Researcher: The target is a disease resistance protein from Malvaceae: MIGRGGSSVSMEYLKVSNFKELFDSSYNLSSLKFLSLMELTELRVIWNGSIQAVNFQNLTELNVGDSISLRYVFSPTIARNLPRLSVLRIFDCEELEQNIENDQTSSQHHLHPICFPSLAEVSIRDCENLKYLFPVTFAHGGILKLKTISLEKVSKLEQVFEGDEANVSKDEEKVIHLPQLTDLKLSELPNLMIFSPVSYHFVSPSLEDLKVGGCPNITTRFSVDSKQSVHAKTQASQSDDETIVEESAAAQGTTWPAGSDISWRAF

The starting nanobody is: QVQLQESGGGLVQPGGSLRLSCAASGSIDDIARMGWYRQAPGKQRELVAAITGSGRTKYADSVKGRFTISRDNAKNTVYLQMNSLKPEDTAVYYCTALILDDFREYWGQGTQVTVSS

Folding the sequences together gives this model.
């Protein structure tokens, strides 16, 4: 059943409570900018093989809500082909385990990496089985326009940017910039352990609002340097030389203890 | 801006009933969820009941079978029928609404419910 709010005028806006209705030939999906998927109680997968990624190249905003059986939001094929996606909002998807389905084809060397090049806002709330926001590889240049990250009441979230800890024995720490990030909110995330793997040091030079609350188990430390850049770094655990490692941001700014509540504004 | 206005709280004897209502007003296209939380003195705020636009409901275990949530989508109003009230139900009851337009959860000012003889 299509909810009120659907439109046939160039089909720029669509609200759907039954996903099969996207295959109705009366819809011109290629002009779609705003998609709202609500109350899809039986749906485990949004994107199937008959839905082509070209139909969503103009999509700028995706809302997914109250879809109680949904296990992931994107297939890898769709995720690679959303060049204009700017706003992602997900709520009340209690079975959602990850945002992007695992890529079952492990050796497709010619596929470009999954990224959201236009993503400016990601906001997720009340998705109690979601384990991480995105793979850390997204931060290698795939989310340079990201302005807002808001994660609230995601009780099983363990990492914001998920990564393979097996690579932490490498001798190089990667410094990752989120150059346009202005708002970071981490709220009521009781199982959140790390913002990112130990090998990654995140820097947010444009951050204006940092809120962390209800995250008692986070081991990542946030700090503000003298240039008002916010740093997020997870210390390597259980190393004898770890006791002599000083956070570079702490030398000239404010540093918060791990697990503390933070309410900070740049101005 | 969205505002939530609650009504229907008060003092009632054990075993009695109350009906709370909460109307959302302002520039609203789409209310994804409405609901009720409560907070007793010295306790954490807890979910009581929630209802989606399609009518799917969720209840705290402590109120199942005694409380009924309902929604009038045309009036952007949520109701909580509270039957068989117990002293343990004494709390400030807050209306909430998740507004999809700006993806924010709005809260009312709260209404006191007191159950005592």

All structures and binding outcomes here are computed predictions about the interface, with no support from experiment.

The first variant combines D102W and F103K in the binder's CDR3. D102 grazes target R89, while F103 lies against target R89, F91, S123 and R125. What happens?

Modeller: Predicted binding is greatly reduced, so the starting design remains the incumbent, the best so far. The variant cannot be placed reliably on the target. Replacing an aromatic ring with a positive charge between two target arginines is a plausible cause, though the bulky W102 may contribute.

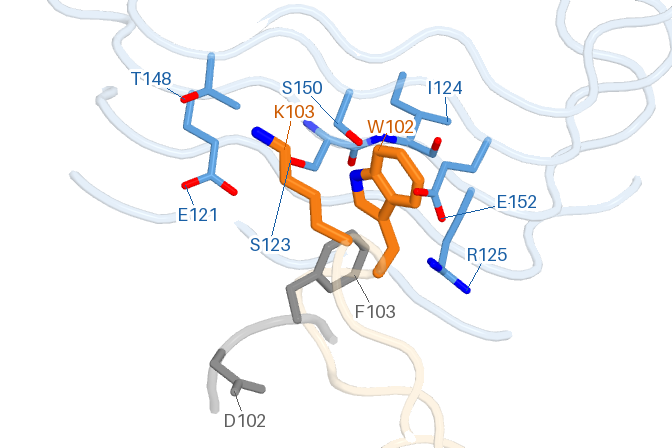
D102W and F103K overlaid on the earlier pose near target S123, R125 and E152, with old side chains gray, new ones orange and target residues blue. The close-ups each come from a single predicted structure, whose polar contacts are dashed; the discussion ignores those that don't recur across predictions.

Researcher: What about L100W in CDR3, where the leucine touches target M38 and F91?

Modeller: It is expected to hurt. The tryptophan keeps both partners and also reaches target N63, V64 and G65, so the contacts do not explain the loss. Covering more surface is not automatically a gain.

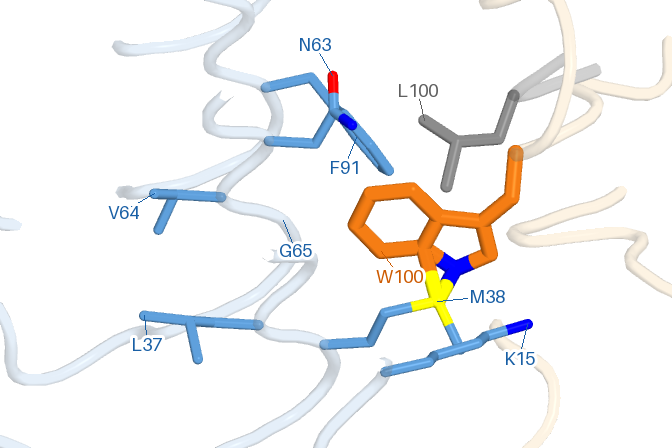
L100W beside target M38, N63, V64, G65 and F91.

Researcher: And L98I with E105D, both in CDR3? L98 rests on target F91 and R125, and E105 forms salt bridges with target R125 and K153.

Modeller: The calculation strongly disfavors the pair. Both new residues keep target R125, but I98 loses target F91 and D105 loses target K153. Isoleucine branches nearer the backbone and aspartate is shorter, so either edit may sacrifice needed reach.

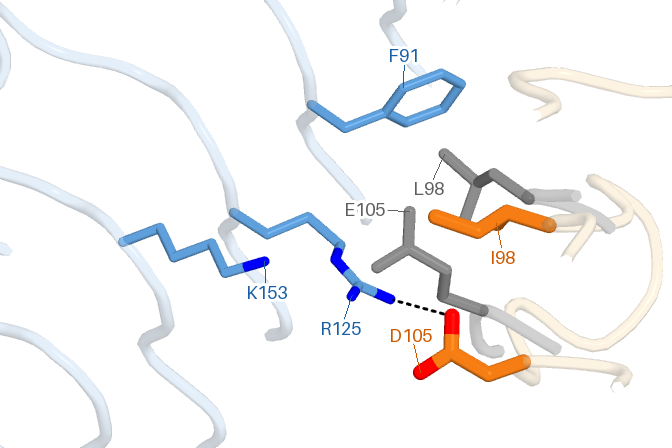
L98I and E105D with target F91, R125 and K153.

Researcher: Suppose G53R in CDR2 comes with L98F and L100W. G53 only brushes target E39, L98 contacts target F91 and R125, and L100 contacts target M38 and F91.

Modeller: Predicted binding is improved, and all three edits enter the incumbent. R53 lies along target M38 and E39, forming a salt bridge with the latter. F98 keeps the leucine's partners, while W100 adds target N63, V64 and G65 and a hydrogen bond to target S36. Since L100W alone was disfavored, the new charge pair or the ring at 98 may be responsible, but neither is isolated.

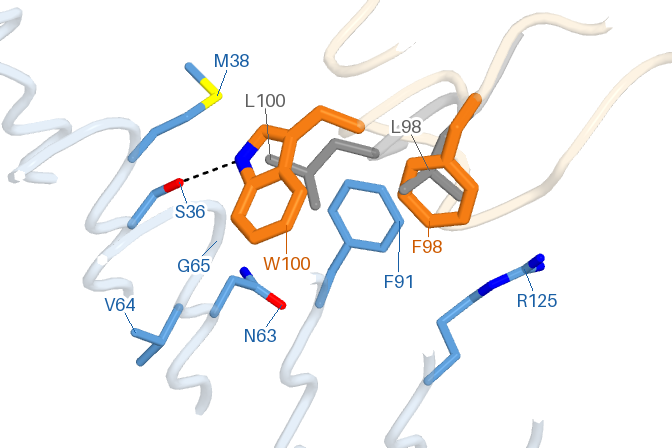
L98F and L100W among target S36, M38, N63, F91 and R125.

Researcher: How does R33K in CDR1 fare with W100L? R33 touches target F91 and pairs with target D126, close to the target's positive R125 and K153. W100 covers the patch around target M38.

Modeller: Predicted binding is about the same, and the incumbent stays. K33 forms salt bridges with target D92 and D126, while L100 reaches only target M38 and F91. Either the tryptophan's extra contacts are worth little, or better charge pairing at 33 offsets their loss.

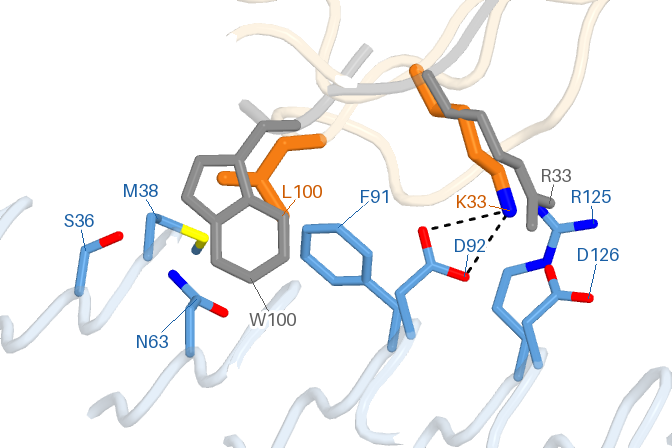
R33K and W100L with target M38, F91, D92 and D126.

Researcher: What does I99T do? This CDR3 isoleucine has no consistent contact with the target.

Modeller: It is expected to help and is carried forward. T99 has no stable partner either, but CDR2 changes: binder T52 meets target D92, and binder S54 hydrogen-bonds to target D66. Binder R33 moves away from target F91 and the like-charged R125, and binder D30 loses its salt bridge to target K15. The benefit is probably indirect, through how the loops settle.

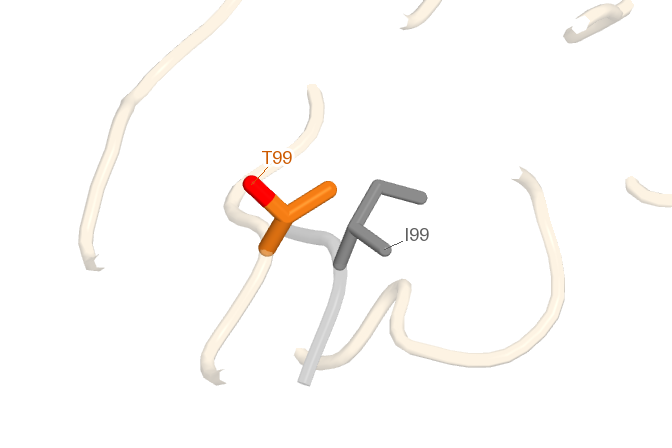
I99T, with no target residue near enough to show.

Researcher: Take R56Y, F103Y and E105K together. R56 in CDR2 touches target I68 and pairs with target E94. F103 sits on target R89, F91 and S123 through R125. E105 pairs with target R125 and K153, near target E152.

Modeller: Predicted binding falls sharply, and no dependable arrangement of the complex emerges. E105K puts a positive charge beside two positive partners and R56Y removes a salt bridge, so electrostatics is a likely cause, although the three effects cannot be separated.

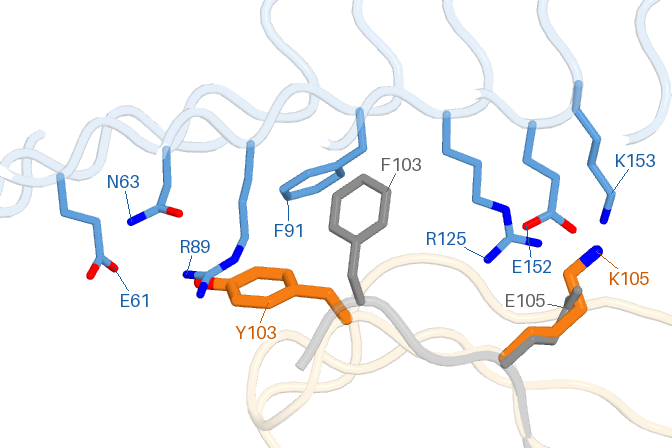
F103Y and E105K superimposed on the earlier pose, near target R89, F91, R125, E152 and K153.

Researcher: What about F98V alone? The ring lies against target F91 and R125.

Modeller: It is expected to hurt badly. V98 keeps target F91 but loses target R125, and the binder shifts, with its A32 moving from target F91 to M38 and its T52 leaving target D92. Like isoleucine earlier, valine holds only one partner, suggesting that this position needs to span both.

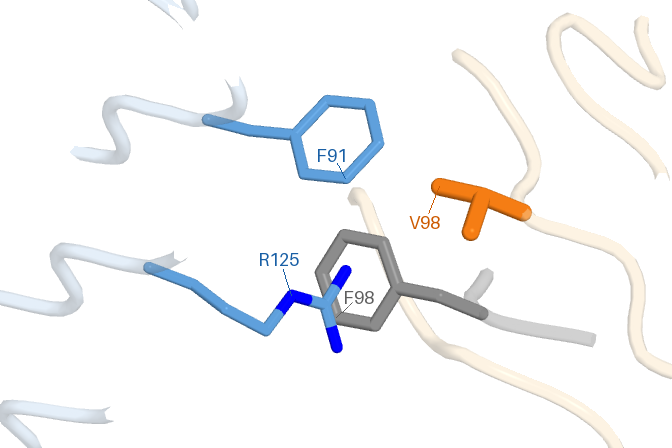
F98V beside target F91 and R125.

Researcher: Consider D30N in CDR1 with D102N in CDR3. Neither aspartate has a lasting target contact in the incumbent.

Modeller: The calculation favors this variant, which becomes the incumbent. The asparagines also lack lasting partners, so contacts offer no explanation. Removing two negative charges may suit a site with several acidic residues, but that is conjecture.

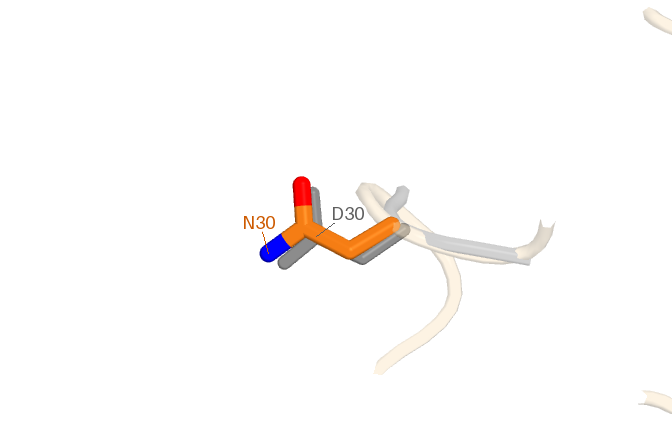
D30N, with no target residue within drawing distance.

Researcher: And R33K with F103Y? R33 now forms salt bridges with target D92 and D126, and F103 still rests on target R89, F91 and S123 through R125.

Modeller: Predicted binding is much reduced. K33 keeps both bridges. Y103 gains hydrogen bonds to the target backbone but loses target F91, and binder T52 leaves target D92. Because R33K appeared in a neutral variant, suspicion falls on the tyrosine, whose hydroxyl may pull the ring out of position.

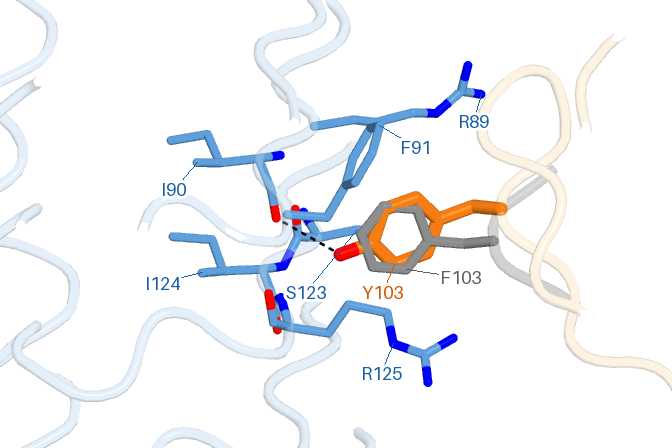
F103Y against target R89, I90, F91, S123, I124 and R125.

Researcher: What follows from T52S, R56I and F103W? T52 touches target D92, R56 meets target I68 and pairs with target E94, and F103 occupies its patch between target R89 and R125.

Modeller: Predicted binding is essentially unchanged, so these edits are not kept. S52 adds a hydrogen bond to target D66, and W103 keeps the patch while hydrogen-bonding to target E152. I56 gives up the salt bridge and scarcely reaches its neighbors, and binder F98 loses target F91. Gains and losses may cancel.

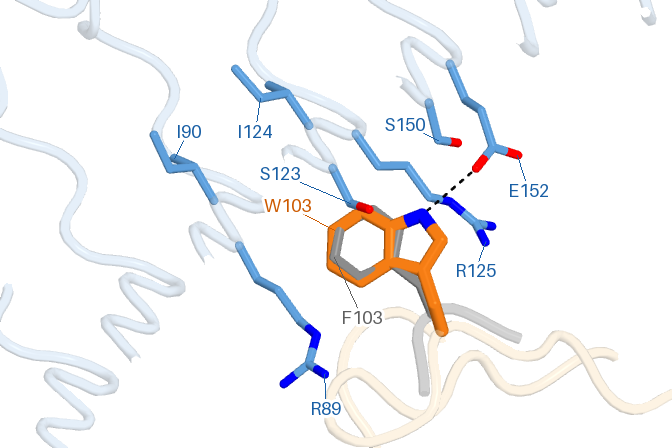
F103W near target R89, S123, R125 and E152.

Researcher: How about R33K with R56K? R33 pairs with target D92 and D126, while R56 pairs with target E94 and leans on target I68.

Modeller: The calculation has no clear preference, and the incumbent stands. The lysines make less surface contact but preserve the salt bridges, suggesting that charge matters more here than arginine's shape.

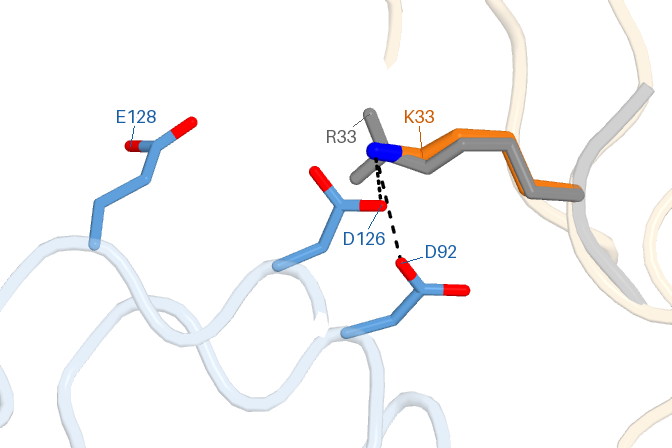
R33K with target D92, D126 and E128.

Researcher: What does F103S do to the site on target R89, F91 and S123 through R125, where the ring sits?

Modeller: Predicted binding is reduced. Serine hydrogen-bonds to target S123 but gives up the ring's broad contact. A small polar side chain apparently cannot replace that coverage of the target's strands.

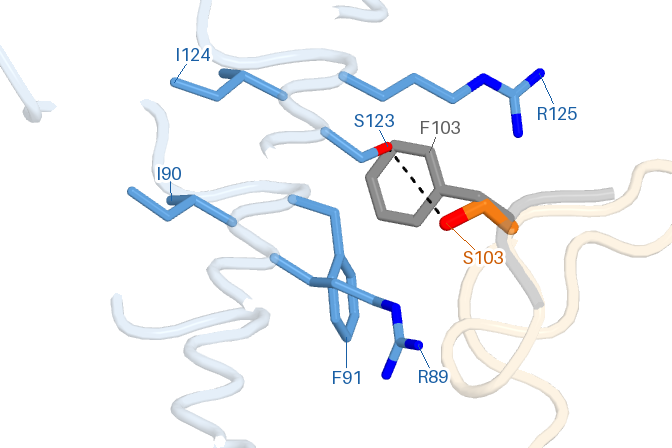
F103S facing target R89, F91, S123 and R125.

Researcher: And R53K? The arginine lies against target E39 and forms a salt bridge with it.

Modeller: Predicted binding holds about level, and R53 stays. K53 still touches target E39, without the salt bridge, and makes a backbone hydrogen bond with target D66. That bridge therefore looks replaceable.

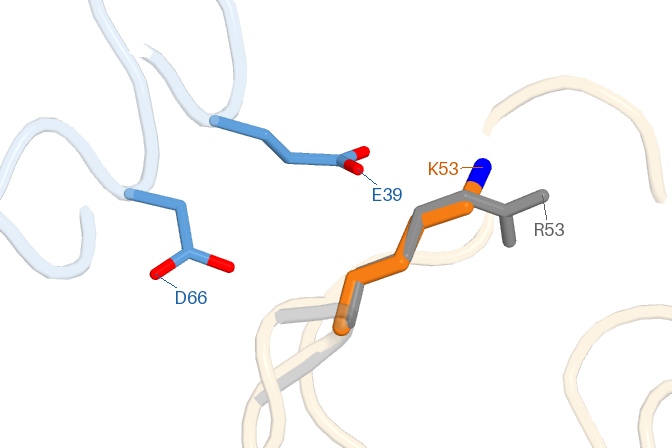
R53K near target E39 and D66.

Researcher: F98Y adds a hydroxyl to the ring that contacts target F91 and R125. How does it fare?

Modeller: It is heavily disfavored by the calculation. Y98 keeps both partners and adds a hydrogen bond to target D92, so the contacts alone do not account for this. Stripping water from the hydroxyl may cost more than the bond returns.

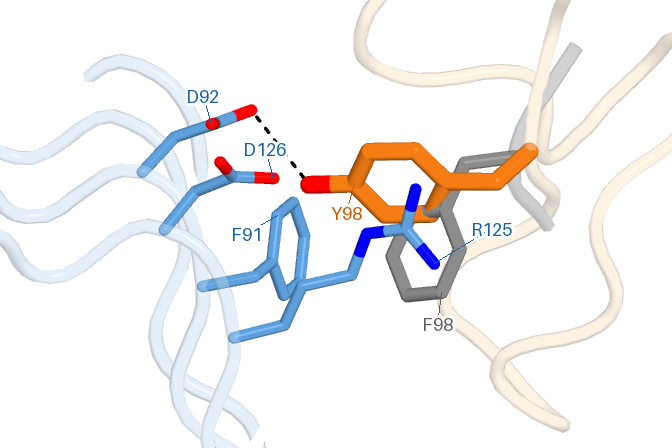
F98Y among target F91, D92, R125 and D126.

Researcher: What about R33K, W100L and D101E? R33 pairs with target D92 and D126, W100 covers target M38, N63 and F91, and D101 in CDR3 just skims target R89.

Modeller: Together they are expected to hurt considerably. K33 keeps its bridges, L100 loses target N63 but gains a backbone hydrogen bond with target R89, and E101 remains marginal. Binder T52 and S54 lose their holds on target D92 and D66, respectively, which may explain the drop. R33K with W100L was neutral before, but in a different incumbent, so D101E cannot be singled out.

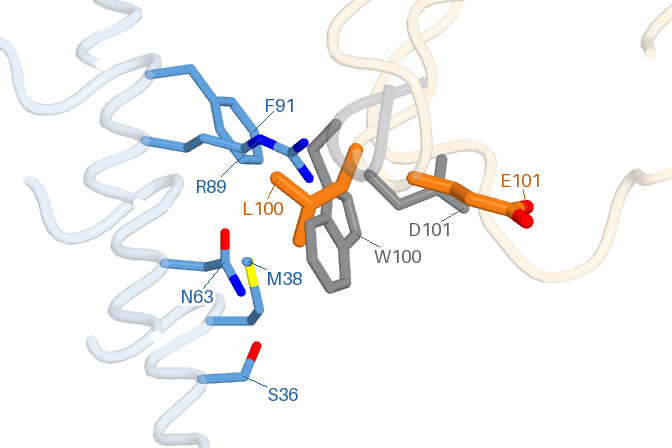
W100L and D101E with target M38, N63, R89 and F91.

Researcher: And F98Y with D101F? F98 spans target F91 and R125, while D101 hardly reaches target R89.

Modeller: Predicted binding drops steeply. Y98 keeps both partners, F101 makes a backbone hydrogen bond with target R89, and binder F103 loses contact with that arginine. F98Y alone was strongly disfavored too, so it may be sufficient cause, and D101F does not rescue it.

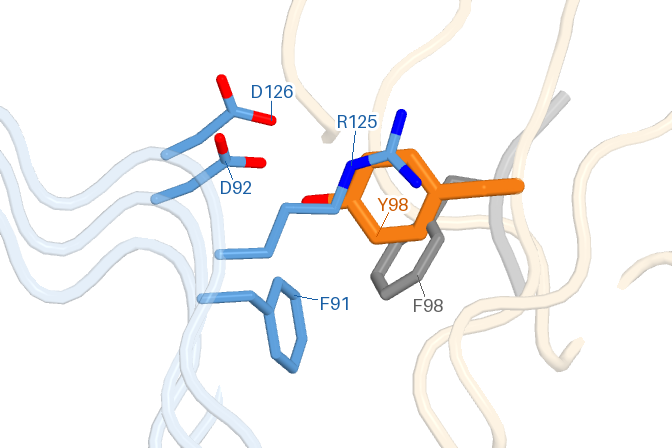
F98Y beside target F91, D92, R125 and D126.

Researcher: Which design comes out best overall?

Modeller: The incumbent carrying D30N, G53R, L98F, I99T, L100W and D102N, whose predicted binding is far better than that of the starting design. Its interface is modelled with confidence, and its sequence is: QVQLQESGGGLVQPGGSLRLSCAASGSIDNIARMGWYRQAPGKQRELVAAITRSGRTKYADSVKGRFTISRDNAKNTVYLQMNSLKPEDTAVYYCTAFTWDNFREYWGQGTQVTVSS

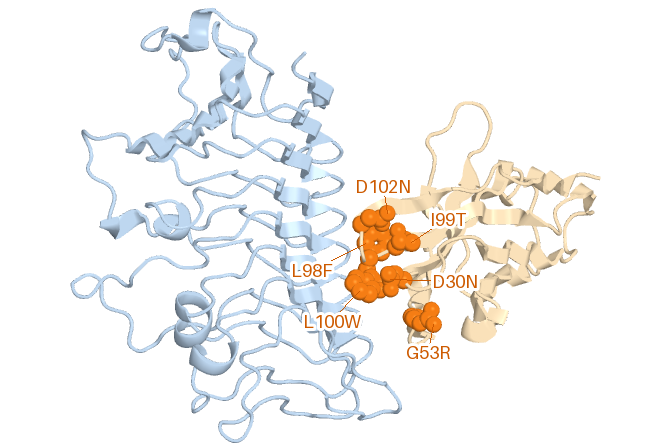
The whole final complex, with the target pale blue, the binder pale orange and side chains that differ from the start as orange spheres.

Researcher: What does this target want from a binder?

Modeller: The predictions favor an aromatic CDR3 gathered around target F91. Binder position 98 does best with phenylalanine spanning target F91 and R125. Position 103 suits a large ring between target R89 and R125, either phenylalanine or, in one combination, tryptophan. Position 100 supplies a hydrophobic side chain at target M38, though tryptophan's merit over leucine depends on context.

Around that core, they favor complementary charges: arginine or lysine at binder 33 for target D92 and D126, at 53 near target E39 and at 56 for target E94, with glutamate at binder 105 for target R125 and K153. Binder S54 and framework Y37 add hydrogen bonds to target D66 and K153, respectively. Binder T99 and the pair N30 and N102 are favored despite lacking stable contacts.

The predictions argue against valine or tyrosine at binder 98 and serine at 103. Less certainly, because they came with other edits, they disfavor isoleucine at 98, lysine or tyrosine at 103, and shortening or reversing the charge of E105. In these models, a new hydrogen bond is a poor trade for a well-seated ring.